Client: The target is a predicted nuclease of the RNase H fold, HicB family, from Opitutus sp. GAS368, possibly just one domain of it.

Target sequence: MRQVVIYPGEDDQWVAVCTSLPGCISQGRTKDEAVTNTREAVVAFIEALVEDKLPVPPEKSETHVVVV

Starting nanobody, numbered sequentially along the chain: QVQLQESGGGTVQPGGSLKLSCSAAPERISSFNLVGWFRQAPGQEREFVAGIIRVASRTYYADSVKGRFTISRDNAMNAVYLQMNSVKAEDTAVYYCAATLYFYREFKPEYFSYWGQGTQVTVSS

A model of the two together, with the target as the first chain:
Amino acid sequence: MRQVVIYPGEDDQWVAVCTSLPGCISQGRTKDEAVTNTREAVVAFIEALVEDKLPVPPEKSETHVVVV
Amino acid sequence: QVQLQESGGGTVQPGGSLKLSCSAAPERISSFNLVGWFRQAPGQEREFVAGIIRVASRTYYADSVKGRFTISRDNAMNAVYLQMNSVKAEDTAVYYCAATLYFYREFKPEYFSYWGQGTQVTVSS
């Protein structure tokens, strides 16, 4: 299973990033919509990689939140 | 402040060919997860024509243009192209380039944050 980070974006949108898939970034007007859109995006993103015979990054990456 | 710029529009005879291009500044066109071409004829809604995604360079086409139009990306030239072949009268429209930083499965106009000013394509004898 892949981890997704959700945070508020611009224009009253929520941004969702799948950290193990570079470039798999989605948004929605609510947190639930952003999650739903990201779930769909992850599937389509992986399908695109597979169809073009590109490597699919593994699910094993960890996500850490730190204060800097 | 991303700005998209279309070029290549004009008048073409039925059955002819035309190539449109779209570039972006200050971001490069390759920075966007989805880039698409849309068109709008007078009195009609803006409709999807063709699209390309960054991750795999996969291309998508509306049924009405499949087999006649080709979308492509040239990162060295900072451009996305729409090659229009075998054009028909119904292809007459203003063509818009659109782009988004976000990844979506579909090329719906409401998903696109950045739009060009449009370039007119007229198919006439």

Consultant: All structures and binding outcomes here are computational estimates, and none has been measured.

Client: The first variant combines N33L, I53H and Y102L in the nanobody. N33 hydrogen-bonds to the backbone of target G23, I53 grazes target A48, and Y102 lies against target V15, I25, S26 and Q27. What happens?

Consultant: Predicted binding is weaker, and no reliable pose emerges. Leucine cannot make the asparagine's hydrogen bond or offer the tyrosine's flat face, but any of the three substitutions could be responsible.

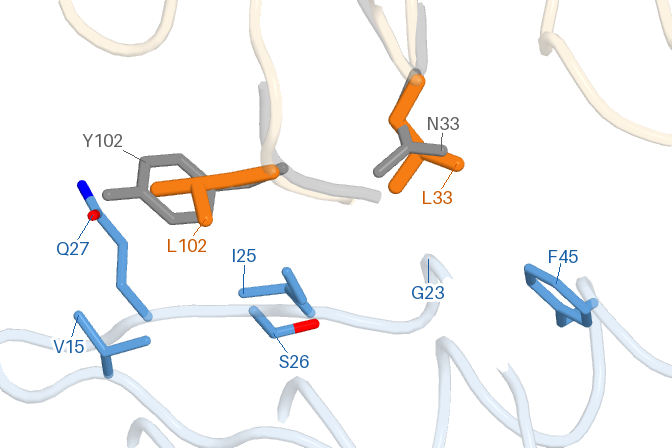
Y102L and N33L near target G23, I25, S26 and Q27, with old side chains gray, new ones orange and target residues blue. Here and below, any dashes link polar atoms that lie close in one sampled model; the description keeps to bonds found in a majority of the models.

Client: What about A56K, R58Q and Y104T? A56 touches target A48 and D52, R58 rests on A48 and forms a salt bridge with E51, and Y104 hydrogen-bonds to target Q27.

Consultant: This variant is predicted to bind worse than the starting design, and its placement is uncertain. Glutamine lacks the charge for a salt bridge, lysine may crowd the helix, and threonine may fall short of Q27. Their effects cannot be separated.

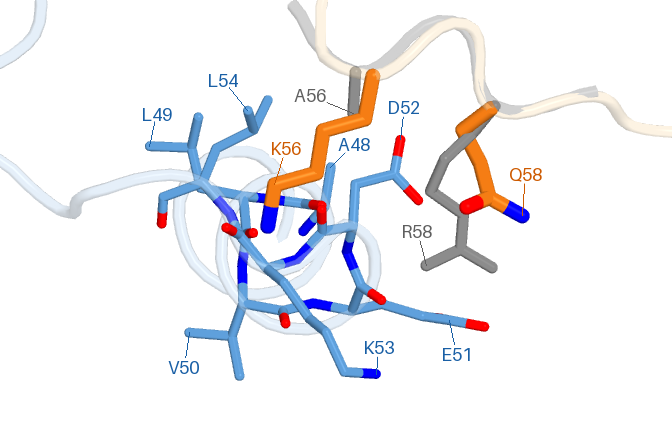
R58Q and A56K, overlaid on the parent's pose, near target A48, E51 and D52.

Client: Suppose Y102F comes alone, at the CDR3 position that covers target V15 and I25 through Q27.

Consultant: Predicted affinity is essentially unchanged, so the starting design remains the parent. Phenylalanine touches the same strand residues, suggesting that the ring is sufficient in this setting.

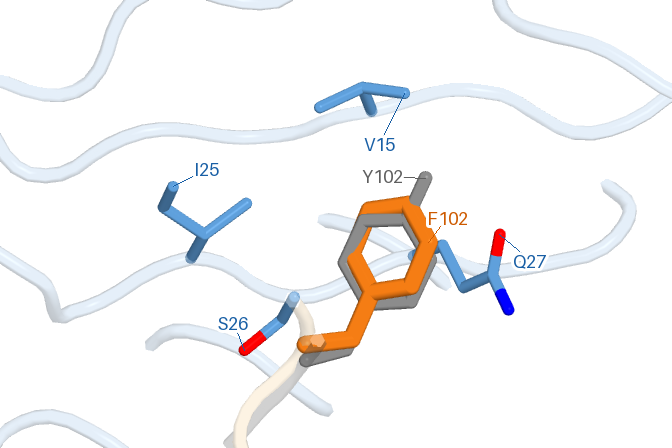
Y102F beside target V15, I25, S26 and Q27.

Client: And Y104M, replacing the tyrosine that hydrogen-bonds to target Q27?

Consultant: That is expected to reduce affinity, with no dependable pose to inspect. Methionine is flexible and has no hydroxyl, so it probably replaces neither the rigid ring nor the polar contact.

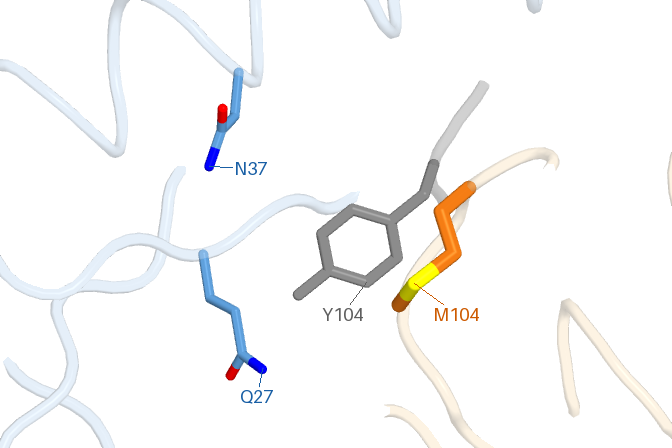
Y104M near target Q27 and N37.

Client: Next come N33L, S57T and Y104I. N33 bonds to the backbone of target G23, S57 only brushes target D52, and Y104 bonds to target Q27.

Consultant: Predicted affinity decreases, and the model cannot place the nanobody with confidence. Hydrocarbon side chains replace hydrogen-bonding ones at 33 and 104, which may be costly, though the threonine could also contribute.

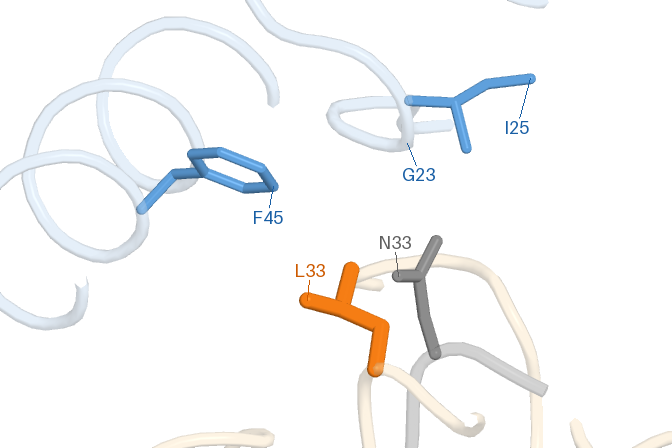
N33L near target G23, I25 and F45.

Client: How does R58K fare? The CDR2 arginine lies against target A48 and pairs with E51.

Consultant: Predicted binding is much stronger, and this variant becomes the parent. Lysine keeps both the A48 contact and the salt bridge. Elsewhere, S57 gains a hydrogen bond to target D52, Y102 gains one to Q27, and Y104 meets S26. Its smaller charged tip may let the loops settle more closely while still complementing the acidic helix.

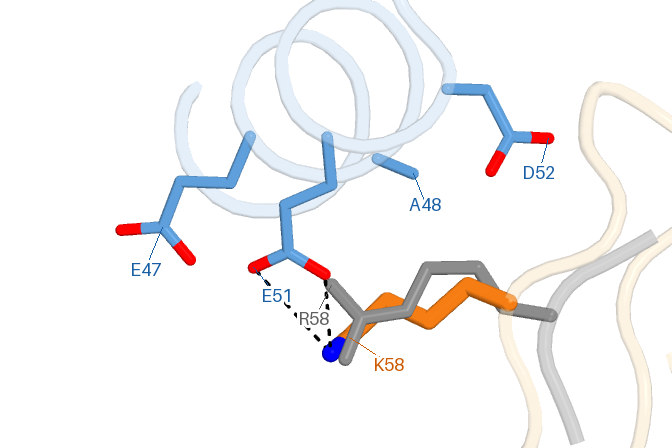
R58K beside target E47, A48, E51 and D52.

Client: What does Y102F do in this parent, where the tyrosine touches target I25, S26 and Q27 and also hydrogen-bonds to Q27?

Consultant: Here it is predicted to bind far worse. Phenylalanine keeps the ring contacts and adds target V15, but cannot make the Q27 bond. S57 also loses its bonds to target D52, and F103 its backbone bond to S26. The hydroxyl may help hold this particular pose, which would explain why the same substitution was neutral earlier.

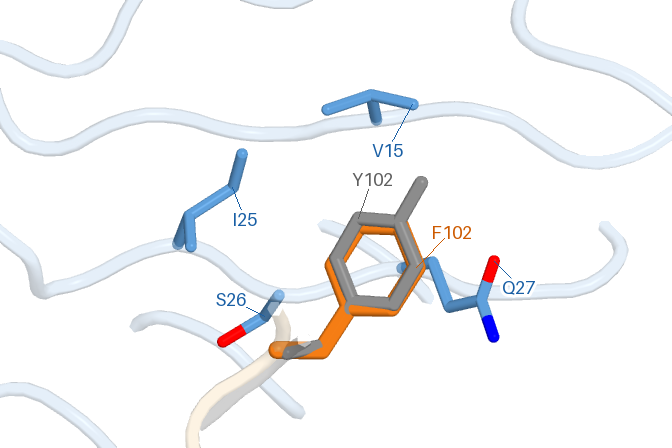
Y102F with target V15, I25, S26 and Q27.

Client: Consider S57D, F103V and R105L. S57 hydrogen-bonds to target D52. F103 bonds through its backbone to target I25 and S26, while its ring meets A41, A44 and F45. R105 touches target E40 and A44 and pairs with E47.

Consultant: Predicted affinity drops sharply, and no trustworthy pose remains. Aspartate could repel D52, valine offers less hydrophobic surface, and leucine gives up the salt bridge. Each is a plausible cause.

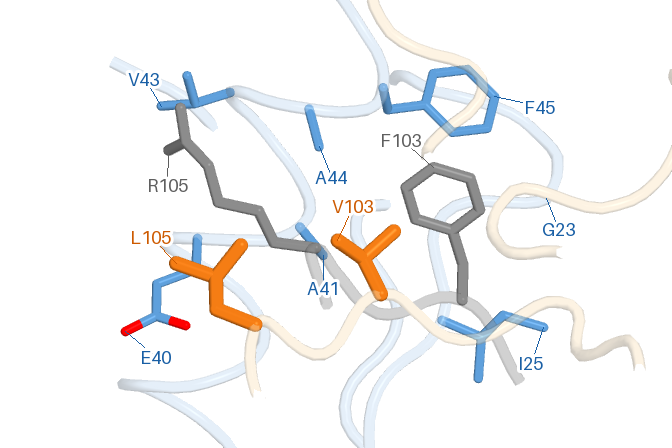
F103V and R105L near target I25, E40, A41, A44 and F45.

Client: What of Y102K, Y104N and R105N? Y102 covers target I25 through Q27, Y104 touches target S26, Q27 and N37, and both hydrogen-bond to Q27. R105 forms its salt bridge with target E47.

Consultant: Together they are expected to reduce affinity greatly, leaving the binding geometry unresolved. The replacements can all hydrogen-bond, so polarity alone seems a poor substitute for the aromatic rings and the well-placed charge.

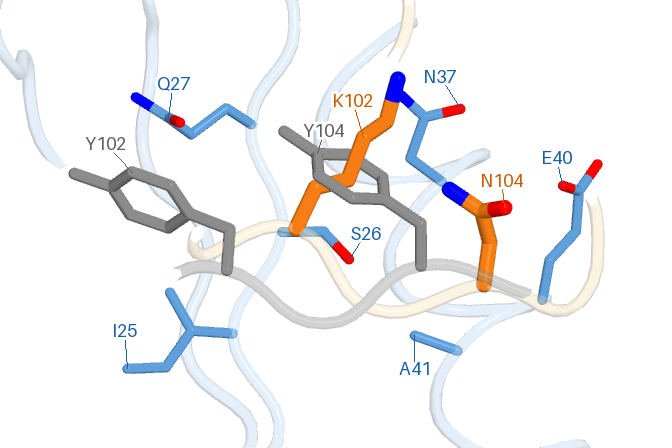
Y102K and Y104N near target I25, S26, Q27 and N37.

Client: Take F103I by itself. The phenylalanine sits against target A41, A44 and F45, with its backbone bonded to I25 and S26.

Consultant: Predicted binding is weaker. Isoleucine keeps the backbone bonds and the contacts with A41 and F45, but misses A44. R105 gains target V43, while V55 loses target L49, and Y104 loses S26 and its bond to the Q27 backbone. The smaller, branched side chain seems to fit but shift its neighbours unfavorably in this parent.

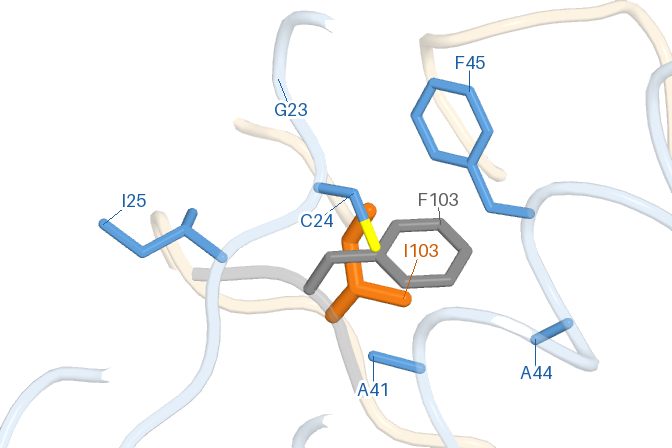
F103I among target I25, A41, A44 and F45.

Client: And S57G, where the serine's backbone and side chain both hydrogen-bond to target D52?

Consultant: The variant is predicted to bind much worse, and its pose is in doubt. Glycine removes the hydroxyl and loosens the backbone, either of which could undo CDR2's hold on D52.

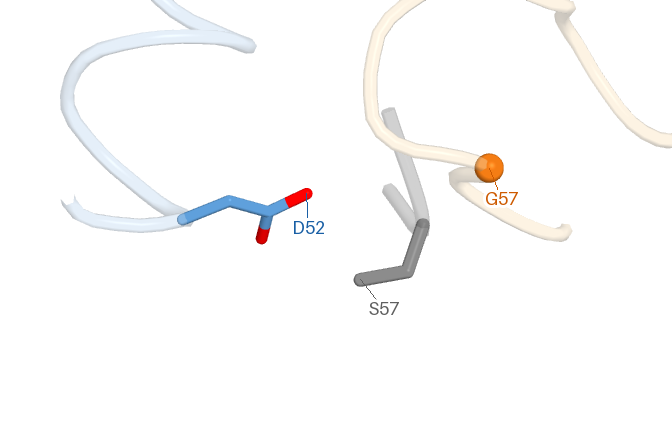
S57G near target D52.

Client: What about F103W, at the position that meets target A41, A44 and F45 and bonds to I25 and S26?

Consultant: Predicted affinity decreases steeply, without a credible pose. Tryptophan is probably too bulky for the space between strand and helix, and forcing it in could disrupt the backbone pairing.

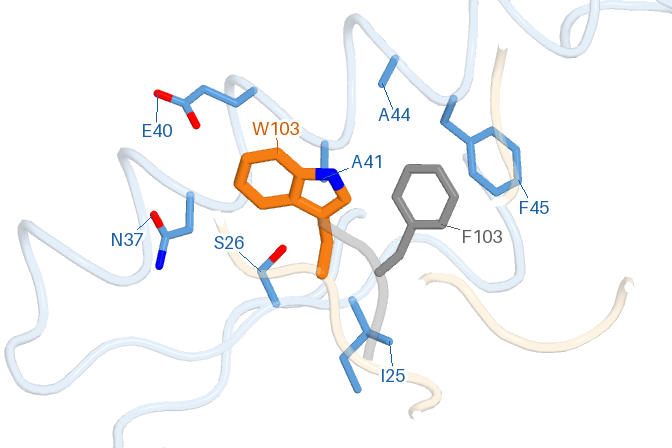
F103W near target I25, S26, A41, A44 and F45.

Client: Y102T replaces the tyrosine that covers target I25 through Q27 and hydrogen-bonds to Q27. How does it compare?

Consultant: Predicted binding is far weaker, and the nanobody has no well-defined placement. Threonine has a hydroxyl, but probably lacks the reach to use it, and it has no ring to lay across the strand.

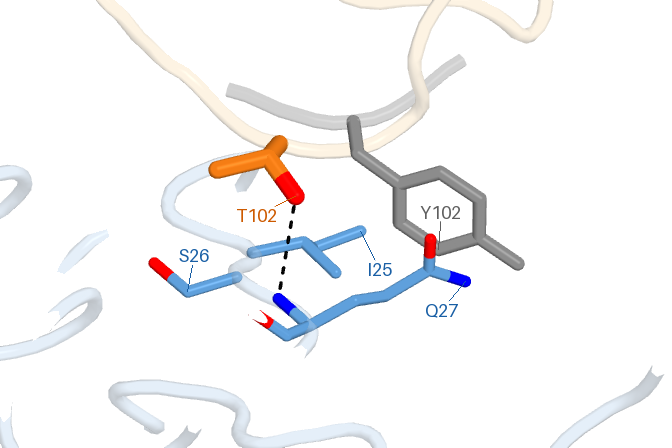
Y102T near target I25, S26 and Q27.

Client: Now Y60W, Y102F and F103I together. Y60 only skims target A48. Y102 touches target I25 through Q27 and bonds to Q27, and F103 contacts target A41, A44 and F45 while bonding to I25 and S26.

Consultant: This combination is expected to enhance affinity, and it becomes the parent. W60 lightly touches target A44. F102 adds V15 but gives up the Q27 bond, and I103 keeps the backbone bonds along with A41 and F45. R105 gains target V43. Y104 trades its bond to the Q27 backbone for one to the side chain, losing its packing against S26 and Q27.

Y102F and F103I each lowered predicted affinity in the same parent, so the effects do not simply add. The two may suit each other, or W60 may compensate, but the contacts do not settle it.

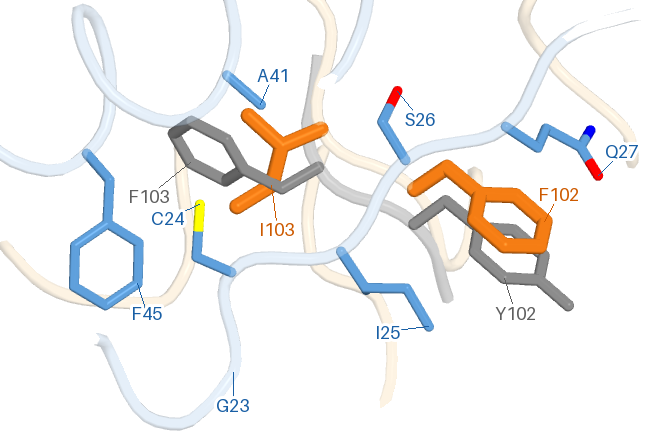
F103I and Y102F beside target I25, S26, Q27, A41 and F45.

Client: What follows from F102Y, I103F and R105P? F102 covers target V15 and I25 through Q27, and I103 meets target A41 and F45 while bonding to I25 and S26. R105 touches target V43 and A44 and forms salt bridges with E40 and E47.

Consultant: That variant is predicted to bind far worse. Y102 regains the Q27 bond but leaves V15, and F103 regains A44 but lacks the S26 bond. P105 only grazes A44, and Y104 loses its hold on target Q27 and N37. Proline is the likeliest cause, since it removes the salt bridges and constrains the loop, while the other two residues served an earlier parent. It is not isolated, though.

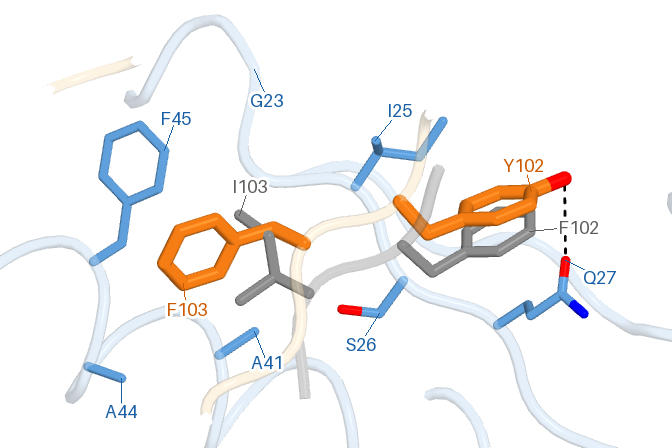
I103F and F102Y beside target I25, S26, Q27, A41, A44 and F45.

Client: And Y104G? The tyrosine hydrogen-bonds to target Q27 and leans against N37.

Consultant: Predicted affinity falls substantially, and no convincing pose is found. Glycine has no side chain for either contact and may make CDR3 too flexible. The parent is kept.

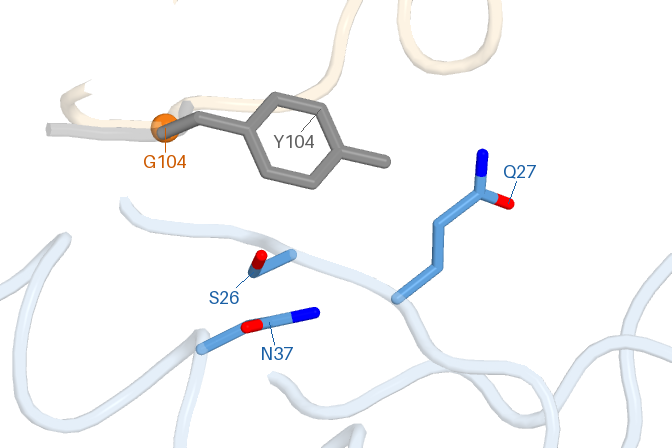
Y104G near target S26, Q27 and N37.

Client: Which design comes out best overall?

Consultant: The one carrying R58K, Y60W, Y102F and F103I. Its predicted binding is far stronger than the starting design's, although the modelled interface is only moderately confident.

Final sequence: QVQLQESGGGTVQPGGSLKLSCSAAPERISSFNLVGWFRQAPGQEREFVAGIIRVASKTWYADSVKGRFTISRDNAMNAVYLQMNSVKAEDTAVYYCAATLFIYREFKPEYFSYWGQGTQVTVSS

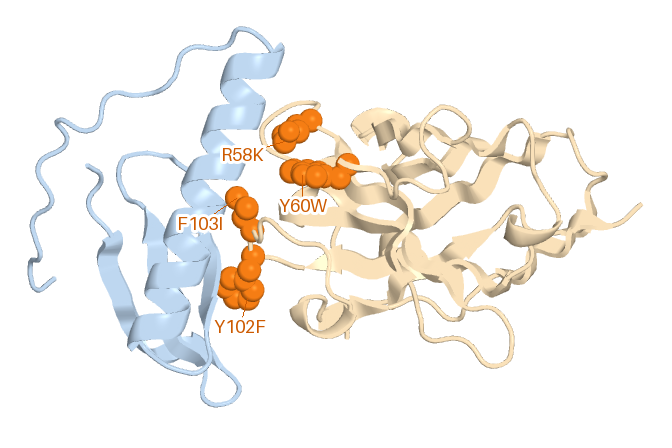
The final complex, with the target pale blue, the nanobody pale orange and side chains that differ from the start as orange spheres.

Client: So what does this target want from a binder?

Consultant: The predictions favor a CDR3 whose backbone at 103 pairs with the target strand at I25 and S26. That position suits a hydrophobic side chain facing target A41 and F45: phenylalanine, or isoleucine in the company of F102 and W60. They favor an aromatic ring at 102 across the strand, tyrosine at 104 for target Q27 and N37, and arginine at 105 for target E40 and E47, although 105 was never changed alone.

In CDR2, they favor lysine at 58 for target E47 and E51 and serine at 57 for D52. V55 and A56 supply compact nonpolar contacts with the helix, and N33 in CDR1 bonds to the target G23 backbone, though none of these is tested in isolation.

The predictions argue against nonaromatic residues at 102 or 104, tryptophan at 103, glycine at 57 and, less certainly, losing the positive charge at 58 or 105. They also favor judging substitutions at 102 and 103 in context, because their effects depend on the rest of the nanobody.